# Antibody Fv variants against a Paenibacillus LytTR-type domain

A loop proline, approached by both antibody chains, lies at the centre of the site considered here on an HTH LytTR-type domain-containing protein from Paenibacillus. All structures and binding outcomes below are computed predictions, and none comes from an experiment.

Target sequence: MIPIVNSQGSIMVVNISDIISISLLKGEIEIRTRTRRGRPLRSLNEYEQYLFPLGFEKASKSEIVNTNQIWRFCEQNQTLYFDKNRKIKGIKVSRRNQRNFKAL

Starting Fv: VH: QVQLQQWGAGLLKPSETLSLTCAVYGGSLGDSFWSWIRQPPGKGLEWIGEISRSGFTLYNPSLKSRVTMSVDTSKNQFSLKVSSVTAADTAVYFCARYRRTIGGMDVWGKGTTVTVSS VL: QSVLTQPPSASGTPGQRVSISCSGSSSNIGNSNVWWYQQLPGTAPKLLIFFNNKRPSGVPDRFSGSKSGTSASLAISGLRSEDEADYYCAAADLNTASKVFGTGTKVTVL

A model of the two together, with the target as the first chain:
Amino acid sequence: MIPIVNSQGSIMVVNISDIISISLLKGEIEIRTRTRRGRPLRSLNEYEQYLFPLGFEKASKSEIVNTNQIWRFCEQNQTLYFDKNRKIKGIKVSRRNQRNFKAL
Amino acid sequence: QVQLQQWGAGLLKPSETLSLTCAVYGGSLGDSFWSWIRQPPGKGLEWIGEISRSGFTLYNPSLKSRVTMSVDTSKNQFSLKVSSVTAADTAVYFCARYRRTIGGMDVWGKGTTVTVSS
Amino acid sequence: QSVLTQPPSASGTPGQRVSISCSGSSSNIGNSNVWWYQQLPGTAPKLLIFFNNKRPSGVPDRFSGSKSGTSASLAISGLRSEDEADYYCAAADLNTASKVFGTGTKVTVL
């Protein structure tokens, strides 16, 4: 369970398993699930070391994704999709990090 | 290719501390995670924990109070300690490399048999 | 902590198909990819399947994996005598930040 602060300043708690991505946005960290967004209380480095052994992986310099949530990696457009119907916006993988997802 | 060589004391008395070391050859500690897994005689695999090059750890919750892992980057080695051992800690202990790009343990040591006298 | 449940044994004759189930929960298989390991007698485990259904280089395509809901399955088609081994599924448990193995299945070739 990870506490996050939403845009209204309210604290809510998210399960690690529900996390889709962690993004660096204008120098601030944002955790995103299918239904929630917020800023975590810890540094990006602390989350990286804890989450990478649990199946999180770097998609770009500014974005870490939960590989357990990935439905498919599309090599044609280098995009990670999280549901069959594509209701969840896909995440583009940078050139340097594409090898992290080729095995999917 | 990466190879793992492991060693440590194989015969212990109850209450002693188990101490095992695993050396990495043909590669560095790098971005991988380094795992310990044990297998009691005639039984299945049990994940003990894993450690990064920087020393960050995850431990099996049922063992966490007795387990300490460490890394020595200058020697390209990582280690396991299990305190207050009992006969239930008798097992073959394996070290392994957890490789992030496949999410699994793709290189394993040969195992070290540890026996705790009853 | 949750445990992944496998049948203790499975058997077949050469050329048959053998399937091994792996039953978990929402805390592990339901929210995690699944791995399979083969352990030949007297040896260390070997990675057989990763990311539910992918094979490392050198693993024959007669080994296949699948995942649905909170369960996974390993299939061995064209069973051969060298397939006689113990097989373990594995997953992450994201609630406890840990990794779990299945109870193991001994495959016997008759």
């Amino acid at each position: 369970m990870i506490p996050i602060v939403n845009s209204q300043g309210s604290i809510m708690v998210v399960n690690i398993s529900d996390i889709i991505s962690i993004s660096l946005l204008k120098g601030e960290i944002e955790i995103r699930t299918r239904t929630r967004r917020g800023r975590p209380l810890r540094s990006l480095n602390e989350y990286e070391q804890y989450l990478f052994p649990l199946g999180f992986e770097k998609a770009s310099k500014s974005e870490i994704v939960n590989t357990n949530q990935i439905w498919r990696f599309c090599e044609q457009n280098q995009t990670l999709y999280f549901d069959k119907n594509r209701k969840i916006k896909g995440i583009k993988v940078s050139r340097r990090n594409q090898r992290n997802f080729k095995a999917l | 290719q990466v190879q793992l060589q492991q060693w440590g004391a194989g015969l212990l008395k109850p209450s002693e501390t188990l101490s095992l070391t695993c050396a990495v050859y043909g590669g560095s500690l790098g971005d991988s995670f380094w795992s310990w897994i044990r297998q009691p005689p005639g039984k299945g695999l049990e994940w003990i924990g894993e450690i990064s090059r920087s020393g960050f750890t995850l431990y099996n919750p049922s063992l966490k109070s007795r387990v300490t892992m460490s890394v020595d980057t200058s020697k390209n080695q990582f280690s396991l300690k299990v305190s207050s051992v009992t006969a239930a800690d008798t097992a073959v202990y394996f070290c392994a490399r957890y490789r992030r790009t496949i999410g699994g343990m793709d290189v394993w040591g040969k195992g070290t048999t540890v026996t705790v006298s009853s | 902590q949750s445990v992944l449940t496998q049948p203790p044994s499975a058997s077949g004759t050469p050329g048959q198909r053998v399937s091994i189930s792996c039953s978990g929960s929402s805390s592990n298989i339901g929210n995690s990819n699944v791995w399979w390991y083969q352990q030949l007698p007297g040896t260390a485990p070997k990675l057989l399947i990763f990311f539910n259904n992918k094979r490392p280089s050198g693993v024959p395509d007669r080994f296949s994996g699948s995942k649905s809901g909170t369960s996974a399955s390993l299939a061995i088609s064209g069973l051969r005598s060298e397939d006689e081994a113990d097989y373990y599924c594995a997953a992450a448990d994201l609630n406890t930040a840990s990794k779990v193995f299945g109870t193991g299945t001994k495959v016997t070739v008759l």

Antibody residues are marked HC (heavy chain) or LC (light chain) and numbered sequentially along each chain, not by an antibody scheme. Unmarked residues belong to the target.

In the starting model, HC Phe33, HC Leu58 and HC Tyr98 surround Pro53, and LC Lys99 hydrogen-bonds to its backbone. HC Arg100 forms a salt bridge with Glu57, while the light chain reaches Ser17, Leu54, Asn68, Ala103 and Leu104. Each variant is made from and compared with the working design, the best so far.

## 1. HC Tyr98Phe

HC Tyr98Phe, in CDR-H3, leaves predicted binding essentially unchanged and is not kept. Either ring rests against Pro53, suggesting that the hydroxyl adds little here.

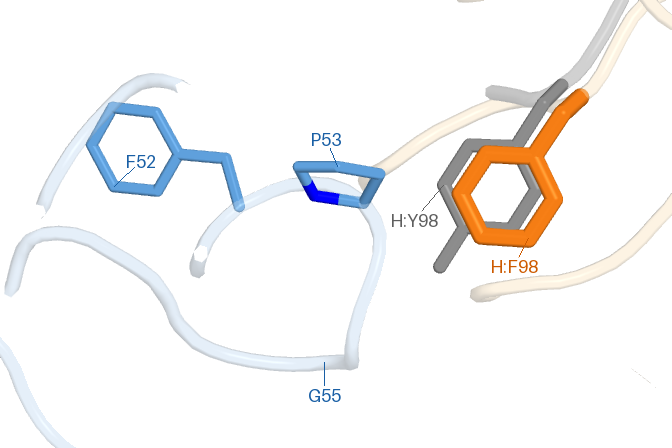
HC Tyr98Phe beside Phe52, Pro53 and Gly55, with the old side chain in gray, the new one in orange and target residues in blue. Only one of the repeated predictions is pictured each time, with dashes for its possible hydrogen bonds; the description keeps to bonds found in a majority of the models.

## 2. LC Asn31Ala

LC Asn31Ala, in CDR-L1, is predicted to strengthen binding and enters the working design. Alanine lies against Ser17 just as asparagine does, while HC Leu58 loses contact with Leu54. These contacts do not explain the gain, although a methyl group may be cheaper to shield from water than an amide.

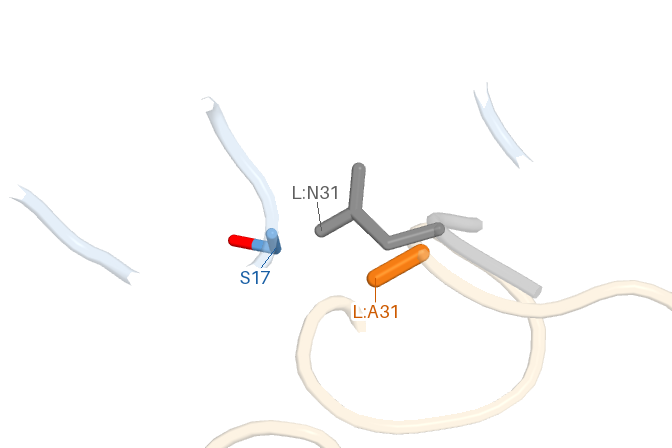
LC Asn31Ala next to target Ser17.

## 3. HC Tyr98Val and LC Leu94Thr

Combining HC Tyr98Val in CDR-H3 with LC Leu94Thr in CDR-L3 is predicted to weaken binding greatly. In the working design, the tyrosine hydrogen-bonds to the Pro53 backbone and the leucine contacts Ser17 and Leu54. The variant cannot be placed reliably, so its contacts are unknown. Two shorter, β-branched side chains may leave the interface underfilled, but their effects cannot be separated. Neither is kept.

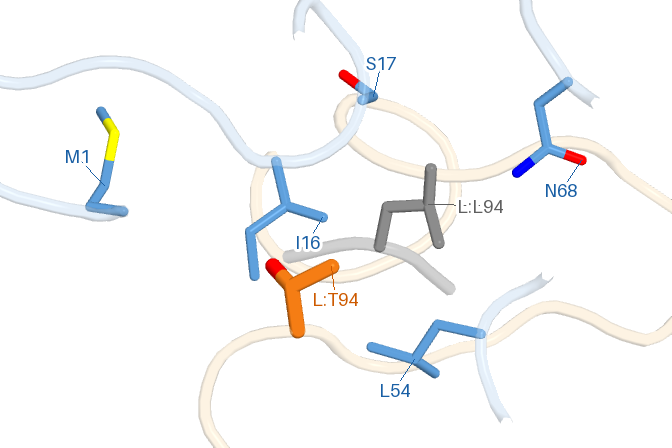
LC Leu94Thr among target Met1, Ile16, Ser17, Leu54 and Asn68.

## 4. LC Asn33Asp and LC Ser98Thr

LC Asn33Asp in CDR-L1 and LC Ser98Thr in CDR-L3 together weaken predicted binding sharply and are set aside. The asparagine makes both backbone and side-chain hydrogen bonds with Asn68, whereas the serine only grazes Leu54. No dependable pose emerges for the variant. Aspartate adds charge and removes a hydrogen-bond donor, which could disfavor pairing with Asn68, though the threonine may also contribute.

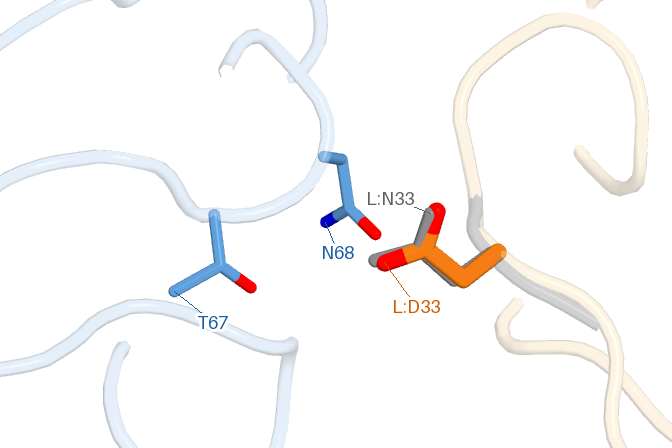
LC Asn33Asp near target Thr67 and Asn68, with the variant laid onto the earlier design's pose.

## 5. HC Leu58Tyr

In CDR-H2, HC Leu58Tyr is predicted to weaken binding substantially, so leucine stays. Tyrosine preserves leucine's packing against Tyr50 and Pro53 and adds a hydrogen bond to the Tyr50 backbone. The loss is therefore not evident from the contacts. The larger, stiffer side chain may fit poorly even with an extra bond.

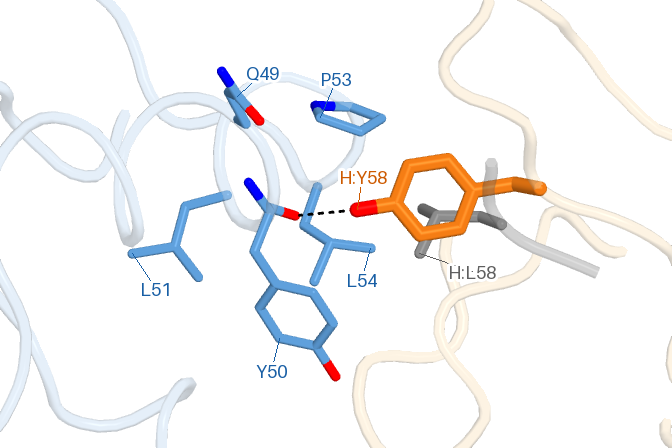
HC Leu58Tyr with target Gln49, Tyr50, Leu51, Pro53 and Leu54.

## 6. HC Arg99Glu and LC Asn33Gly

Pairing HC Arg99Glu in CDR-H3 with LC Asn33Gly gives much weaker predicted binding, and both are dropped. HC position 99 has no stable target contact before or after. Glycine retains the backbone hydrogen bond to Asn68 but loses the side-chain one, and LC Leu94 trades Leu54 for Ile16. The missing amide, a looser loop or an indirect effect of the charge reversal could each be responsible.

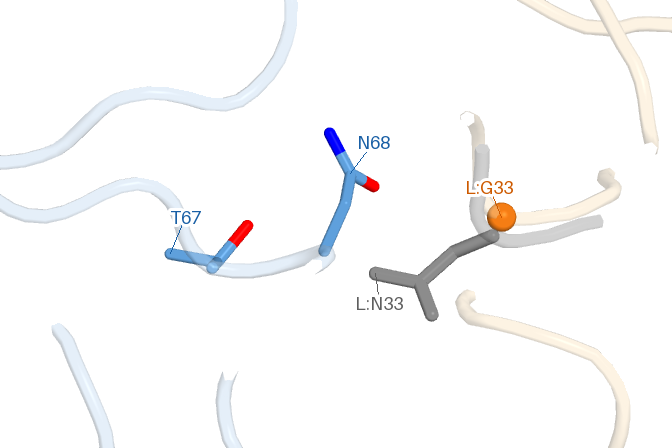
LC Asn33Gly beside target Thr67 and Asn68.

## 7. HC Tyr98Phe and LC Phe51Ala

HC Tyr98Phe together with LC Phe51Ala in CDR-L2 is predicted to strengthen binding, and both are carried forward. HC position 98 gives up its hydrogen bond to the Pro53 backbone and no longer touches the target consistently. LC Phe51 lies against Ala103 and Leu104, whereas alanine merely brushes Leu104. However, HC Ile102 now reaches Thr67 and Leu104, and LC Asn33 gains packing against Asn68.

Removing the light-chain ring may let neighbouring loops settle closer. That fits the neutral result for HC Tyr98Phe in variant 1, but the background differs and the alanine is not tested alone.

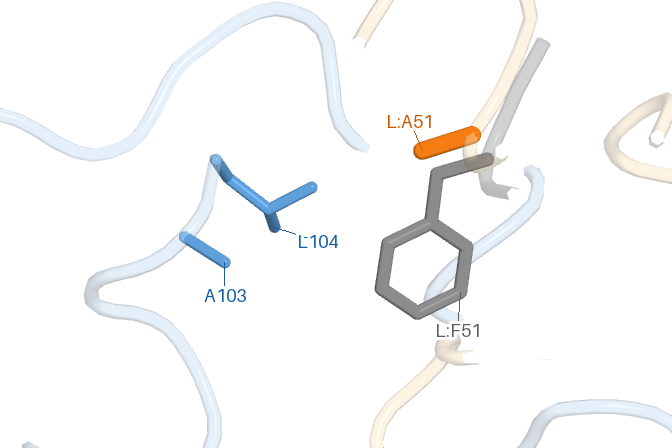
LC Phe51Ala facing target Ala103 and Leu104.

## 8. HC Phe33Met and LC Asn33Ser

With HC Phe33Met in CDR-H1 and LC Asn33Ser, predicted binding weakens markedly, and the working design stands. Methionine keeps the ring's contact with Pro53 but not with Phe52. Serine holds Asn68 through the backbone hydrogen bond alone. HC Ile102 also leaves Thr67 and Leu104, and LC Phe50 leaves Ala103. Both mutations remove interactions, so the loss cannot be assigned to one.

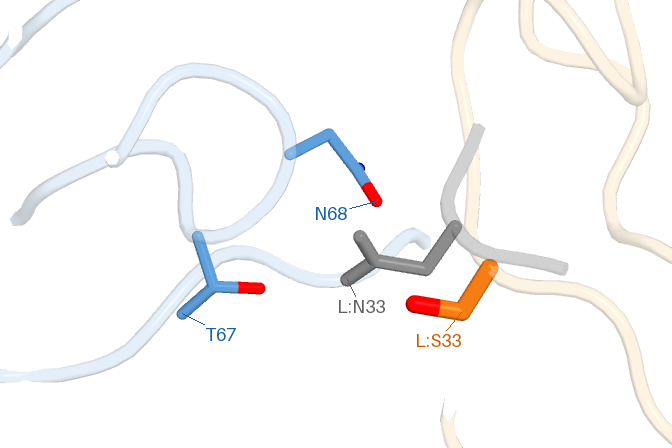
LC Asn33Ser alongside target Thr67 and Asn68.

## 9. LC Phe50Arg

The framework mutation LC Phe50Arg is predicted to weaken binding severely and is discarded. Phenylalanine sits against Ala103, which arginine scarcely reaches. New hydrogen bonds link the LC Ala31 backbone to Asn68 and LC Asn33 to Thr67, while HC Leu58 loses Tyr50. A charged group is probably a poor substitute for a ring beside this nonpolar end of the target.

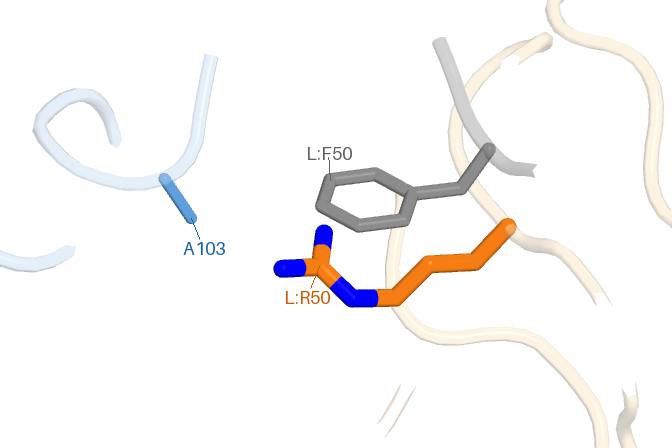
LC Phe50Arg next to target Ala103.

## 10. LC Leu94Phe

LC Leu94Phe, in CDR-L3, strengthens predicted binding and joins the working design. Leucine at this stage contacts Ile16 and Ser17, and phenylalanine extends that coverage to Leu54. Elsewhere, HC Thr101 gains a hydrogen bond to Glu57 and LC Asn33 loses its side-chain bond to Asn68. The broader ring plausibly fills the hydrophobic space between the Ile16 helix and the Leu54 loop more completely.

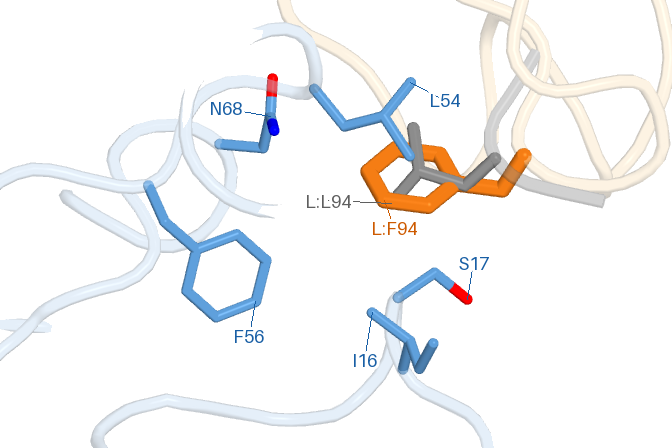
LC Leu94Phe among target Ile16, Ser17, Leu54, Phe56 and Asn68.

## 11. LC Phe94Gly

LC Phe94Gly is predicted to weaken binding greatly and is not adopted. Of the ring's contacts with Ile16, Ser17 and Leu54, only a faint touch on Leu54 survives. LC Ala97 picks up Pro53 and Leu54, and HC Thr101 switches its hydrogen bond from Glu57 to the Asn100 backbone. HC Leu58 loses Tyr50, and HC Ile102 loses Leu104. The interface appears to rearrange without making up for the missing ring.

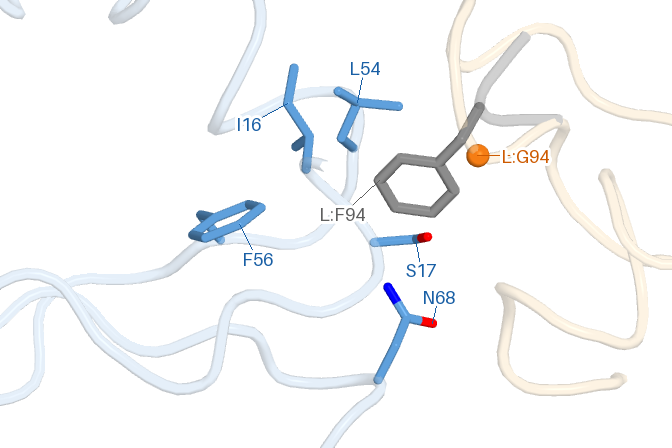
LC Phe94Gly with target Ile16, Ser17, Leu54, Phe56 and Asn68.

## 12. HC Phe33Tyr

HC Phe33Tyr makes no appreciable difference to predicted binding, and phenylalanine is retained. Both rings lie against Phe52 and Pro53, so the site seems to accommodate a hydroxyl without benefiting from it.

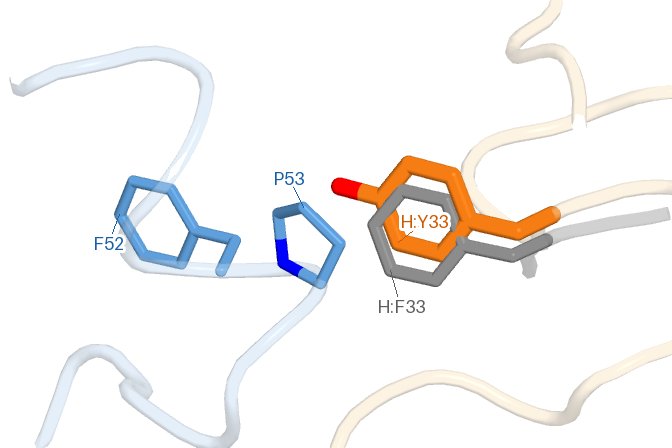
HC Phe33Tyr beside target Phe52 and Pro53.

## 13. LC Ser32Gly and LC Phe94Leu

LC Ser32Gly in CDR-L1, combined with LC Phe94Leu, is predicted to weaken binding sharply, and neither is kept. Beforehand, the serine skims Asn68 and the phenylalanine spans Ile16, Ser17 and Leu54. Afterwards, the pose is too uncertain to interpret. Restoring leucine presumably undoes the gain of variant 10, but earlier designs hold a pose with leucine, so added flexibility from glycine may matter too.

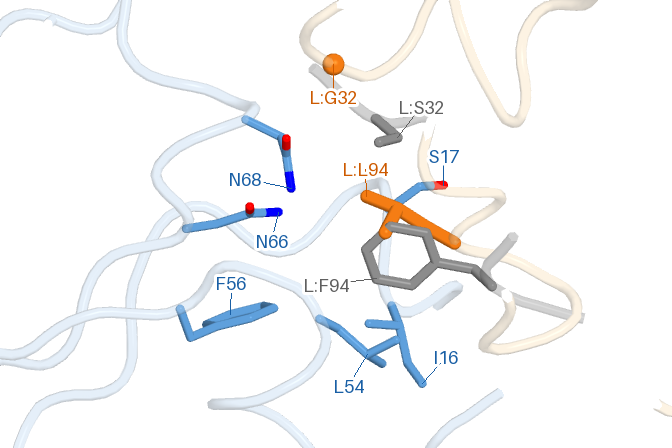
LC Phe94Leu and LC Ser32Gly with target Ile16, Ser17, Leu54, Phe56, Asn66 and Asn68.

## 14. HC Glu50Ala and HC Leu58Tyr

The CDR-H2 mutations HC Glu50Ala and HC Leu58Tyr yield far weaker predicted binding and are set aside. Alanine loses glutamate's marginal contact with Pro53, and tyrosine meets Gln49 and Pro53 where leucine meets Tyr50 and Pro53. HC Asp31 gains a salt bridge with target Arg99, and HC Arg100 gains packing against Glu57. Meanwhile, HC Phe33 loses Pro53, HC Phe56 loses Tyr50 and HC Thr101 loses its bond to Glu57. Given variant 5, the tyrosine may suffice to explain the result, leaving the alanine's effect unresolved.

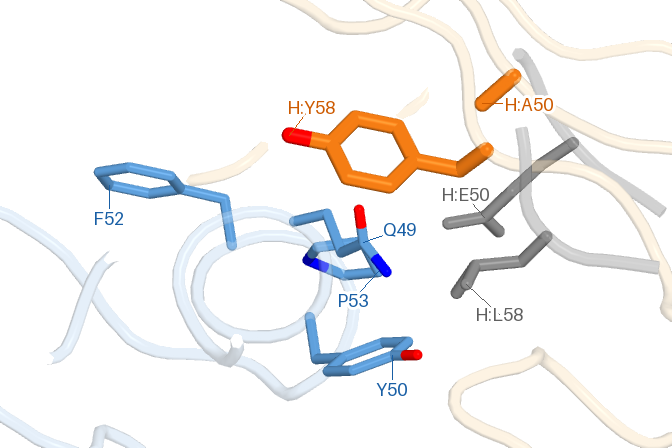
HC Leu58Tyr and HC Glu50Ala near target Gln49, Tyr50, Phe52 and Pro53.

## 15. LC Phe94Ser

LC Phe94Ser weakens predicted binding by a wide margin, so the ring stays. Serine loses Ile16 and only grazes Ser17 and Leu54. Much as with glycine, LC Ala97 shifts onto Pro53 and Leu54, here leaving Tyr50, while HC Thr101 exchanges Glu57 for the Asn100 backbone and HC Ile102 loses Leu104. The resemblance suggests that lost nonpolar bulk is the shared cause.

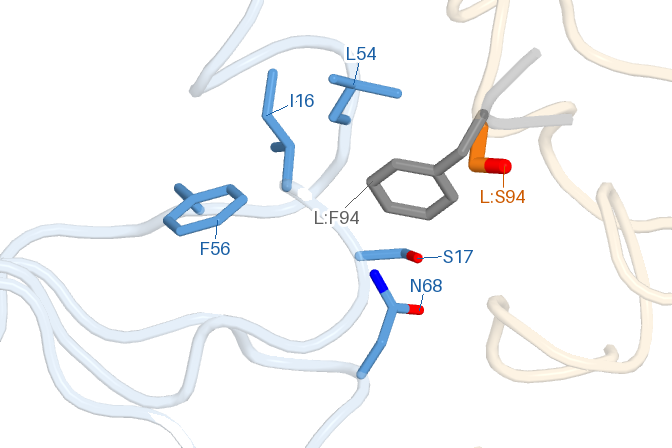
LC Phe94Ser amid target Ile16, Ser17, Leu54, Phe56 and Asn68.

## 16. HC Glu50Thr and HC Phe56Arg

HC Glu50Thr and HC Phe56Arg, both in CDR-H2, are predicted to weaken binding greatly and are not carried forward. Threonine, like glutamate, hardly engages Pro53. Arginine forms a salt bridge with Glu48 in place of the ring's packing across Gln49, Tyr50 and Pro53. HC Phe98, HC Arg100 and LC Ala92 gain packing against Pro53, Glu57 and Leu54, respectively, but HC Thr101 loses its Glu57 bond and HC Ile102 loses Leu104. The salt bridge may not repay the lost aromatic surface, although neither mutation is isolated.

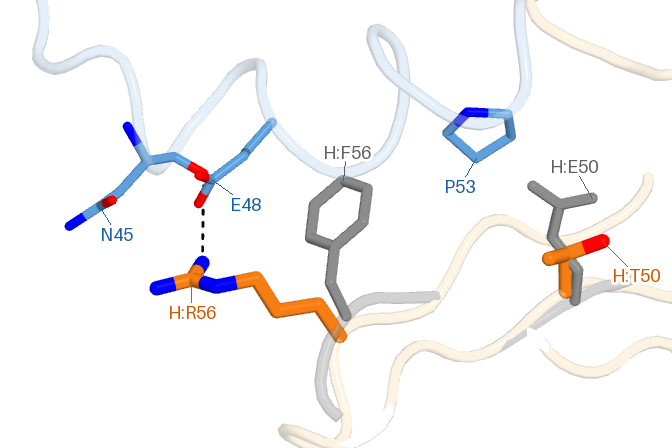
HC Phe56Arg and HC Glu50Thr near target Asn45, Glu48 and Pro53, with the old binder laid onto the new pose.

## The resulting design

The best design overall is variant 10, which carries HC Tyr98Phe, LC Asn31Ala, LC Phe51Ala and LC Leu94Phe. It is predicted to bind far more strongly than the starting Fv, and its interface is modelled with confidence.

Final Fv: VH: QVQLQQWGAGLLKPSETLSLTCAVYGGSLGDSFWSWIRQPPGKGLEWIGEISRSGFTLYNPSLKSRVTMSVDTSKNQFSLKVSSVTAADTAVYFCARFRRTIGGMDVWGKGTTVTVSS VL: QSVLTQPPSASGTPGQRVSISCSGSSSNIGASNVWWYQQLPGTAPKLLIFANNKRPSGVPDRFSGSKSGTSASLAISGLRSEDEADYYCAAADFNTASKVFGTGTKVTVL

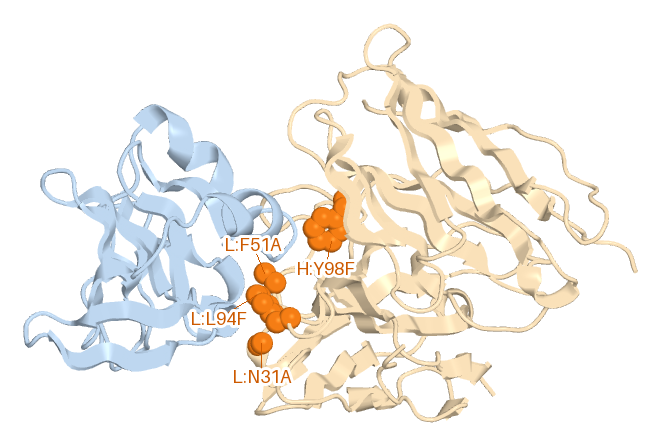
The whole final complex, with the target in pale blue, the binder in pale orange and side chains that differ from the start as orange spheres.

## What this target wants from a binder

The predictions favor nonpolar cover around Pro53 and the preceding helix, supplied by HC Phe33, HC Phe56 and HC Leu58. Tyrosine serves equally well at HC position 33 but is strongly disfavored at HC position 58. The clearest preference is at LC position 94, where phenylalanine bridges Ile16, Ser17 and Leu54, outperforming leucine and far outperforming glycine or serine. Near Ala103 and Leu104, the favored arrangement has LC Phe50, LC Lys54 and HC Ile102 in contact, apparently helped by a small residue at LC position 51. Alanine is also preferred to asparagine at LC position 31.

Polar contacts complete the modelled interface: HC Arg100 and HC Thr101 with Glu57, LC Lys99 with the Pro53 backbone, and LC Asn33 with Thr67 and Asn68. Every replacement of LC Asn33 fares poorly, though always alongside another mutation. The predictions argue against shrinking LC Phe94, against placing charge where interface rings pack, and against assuming that a new hydrogen bond or salt bridge compensates for a poorer fit.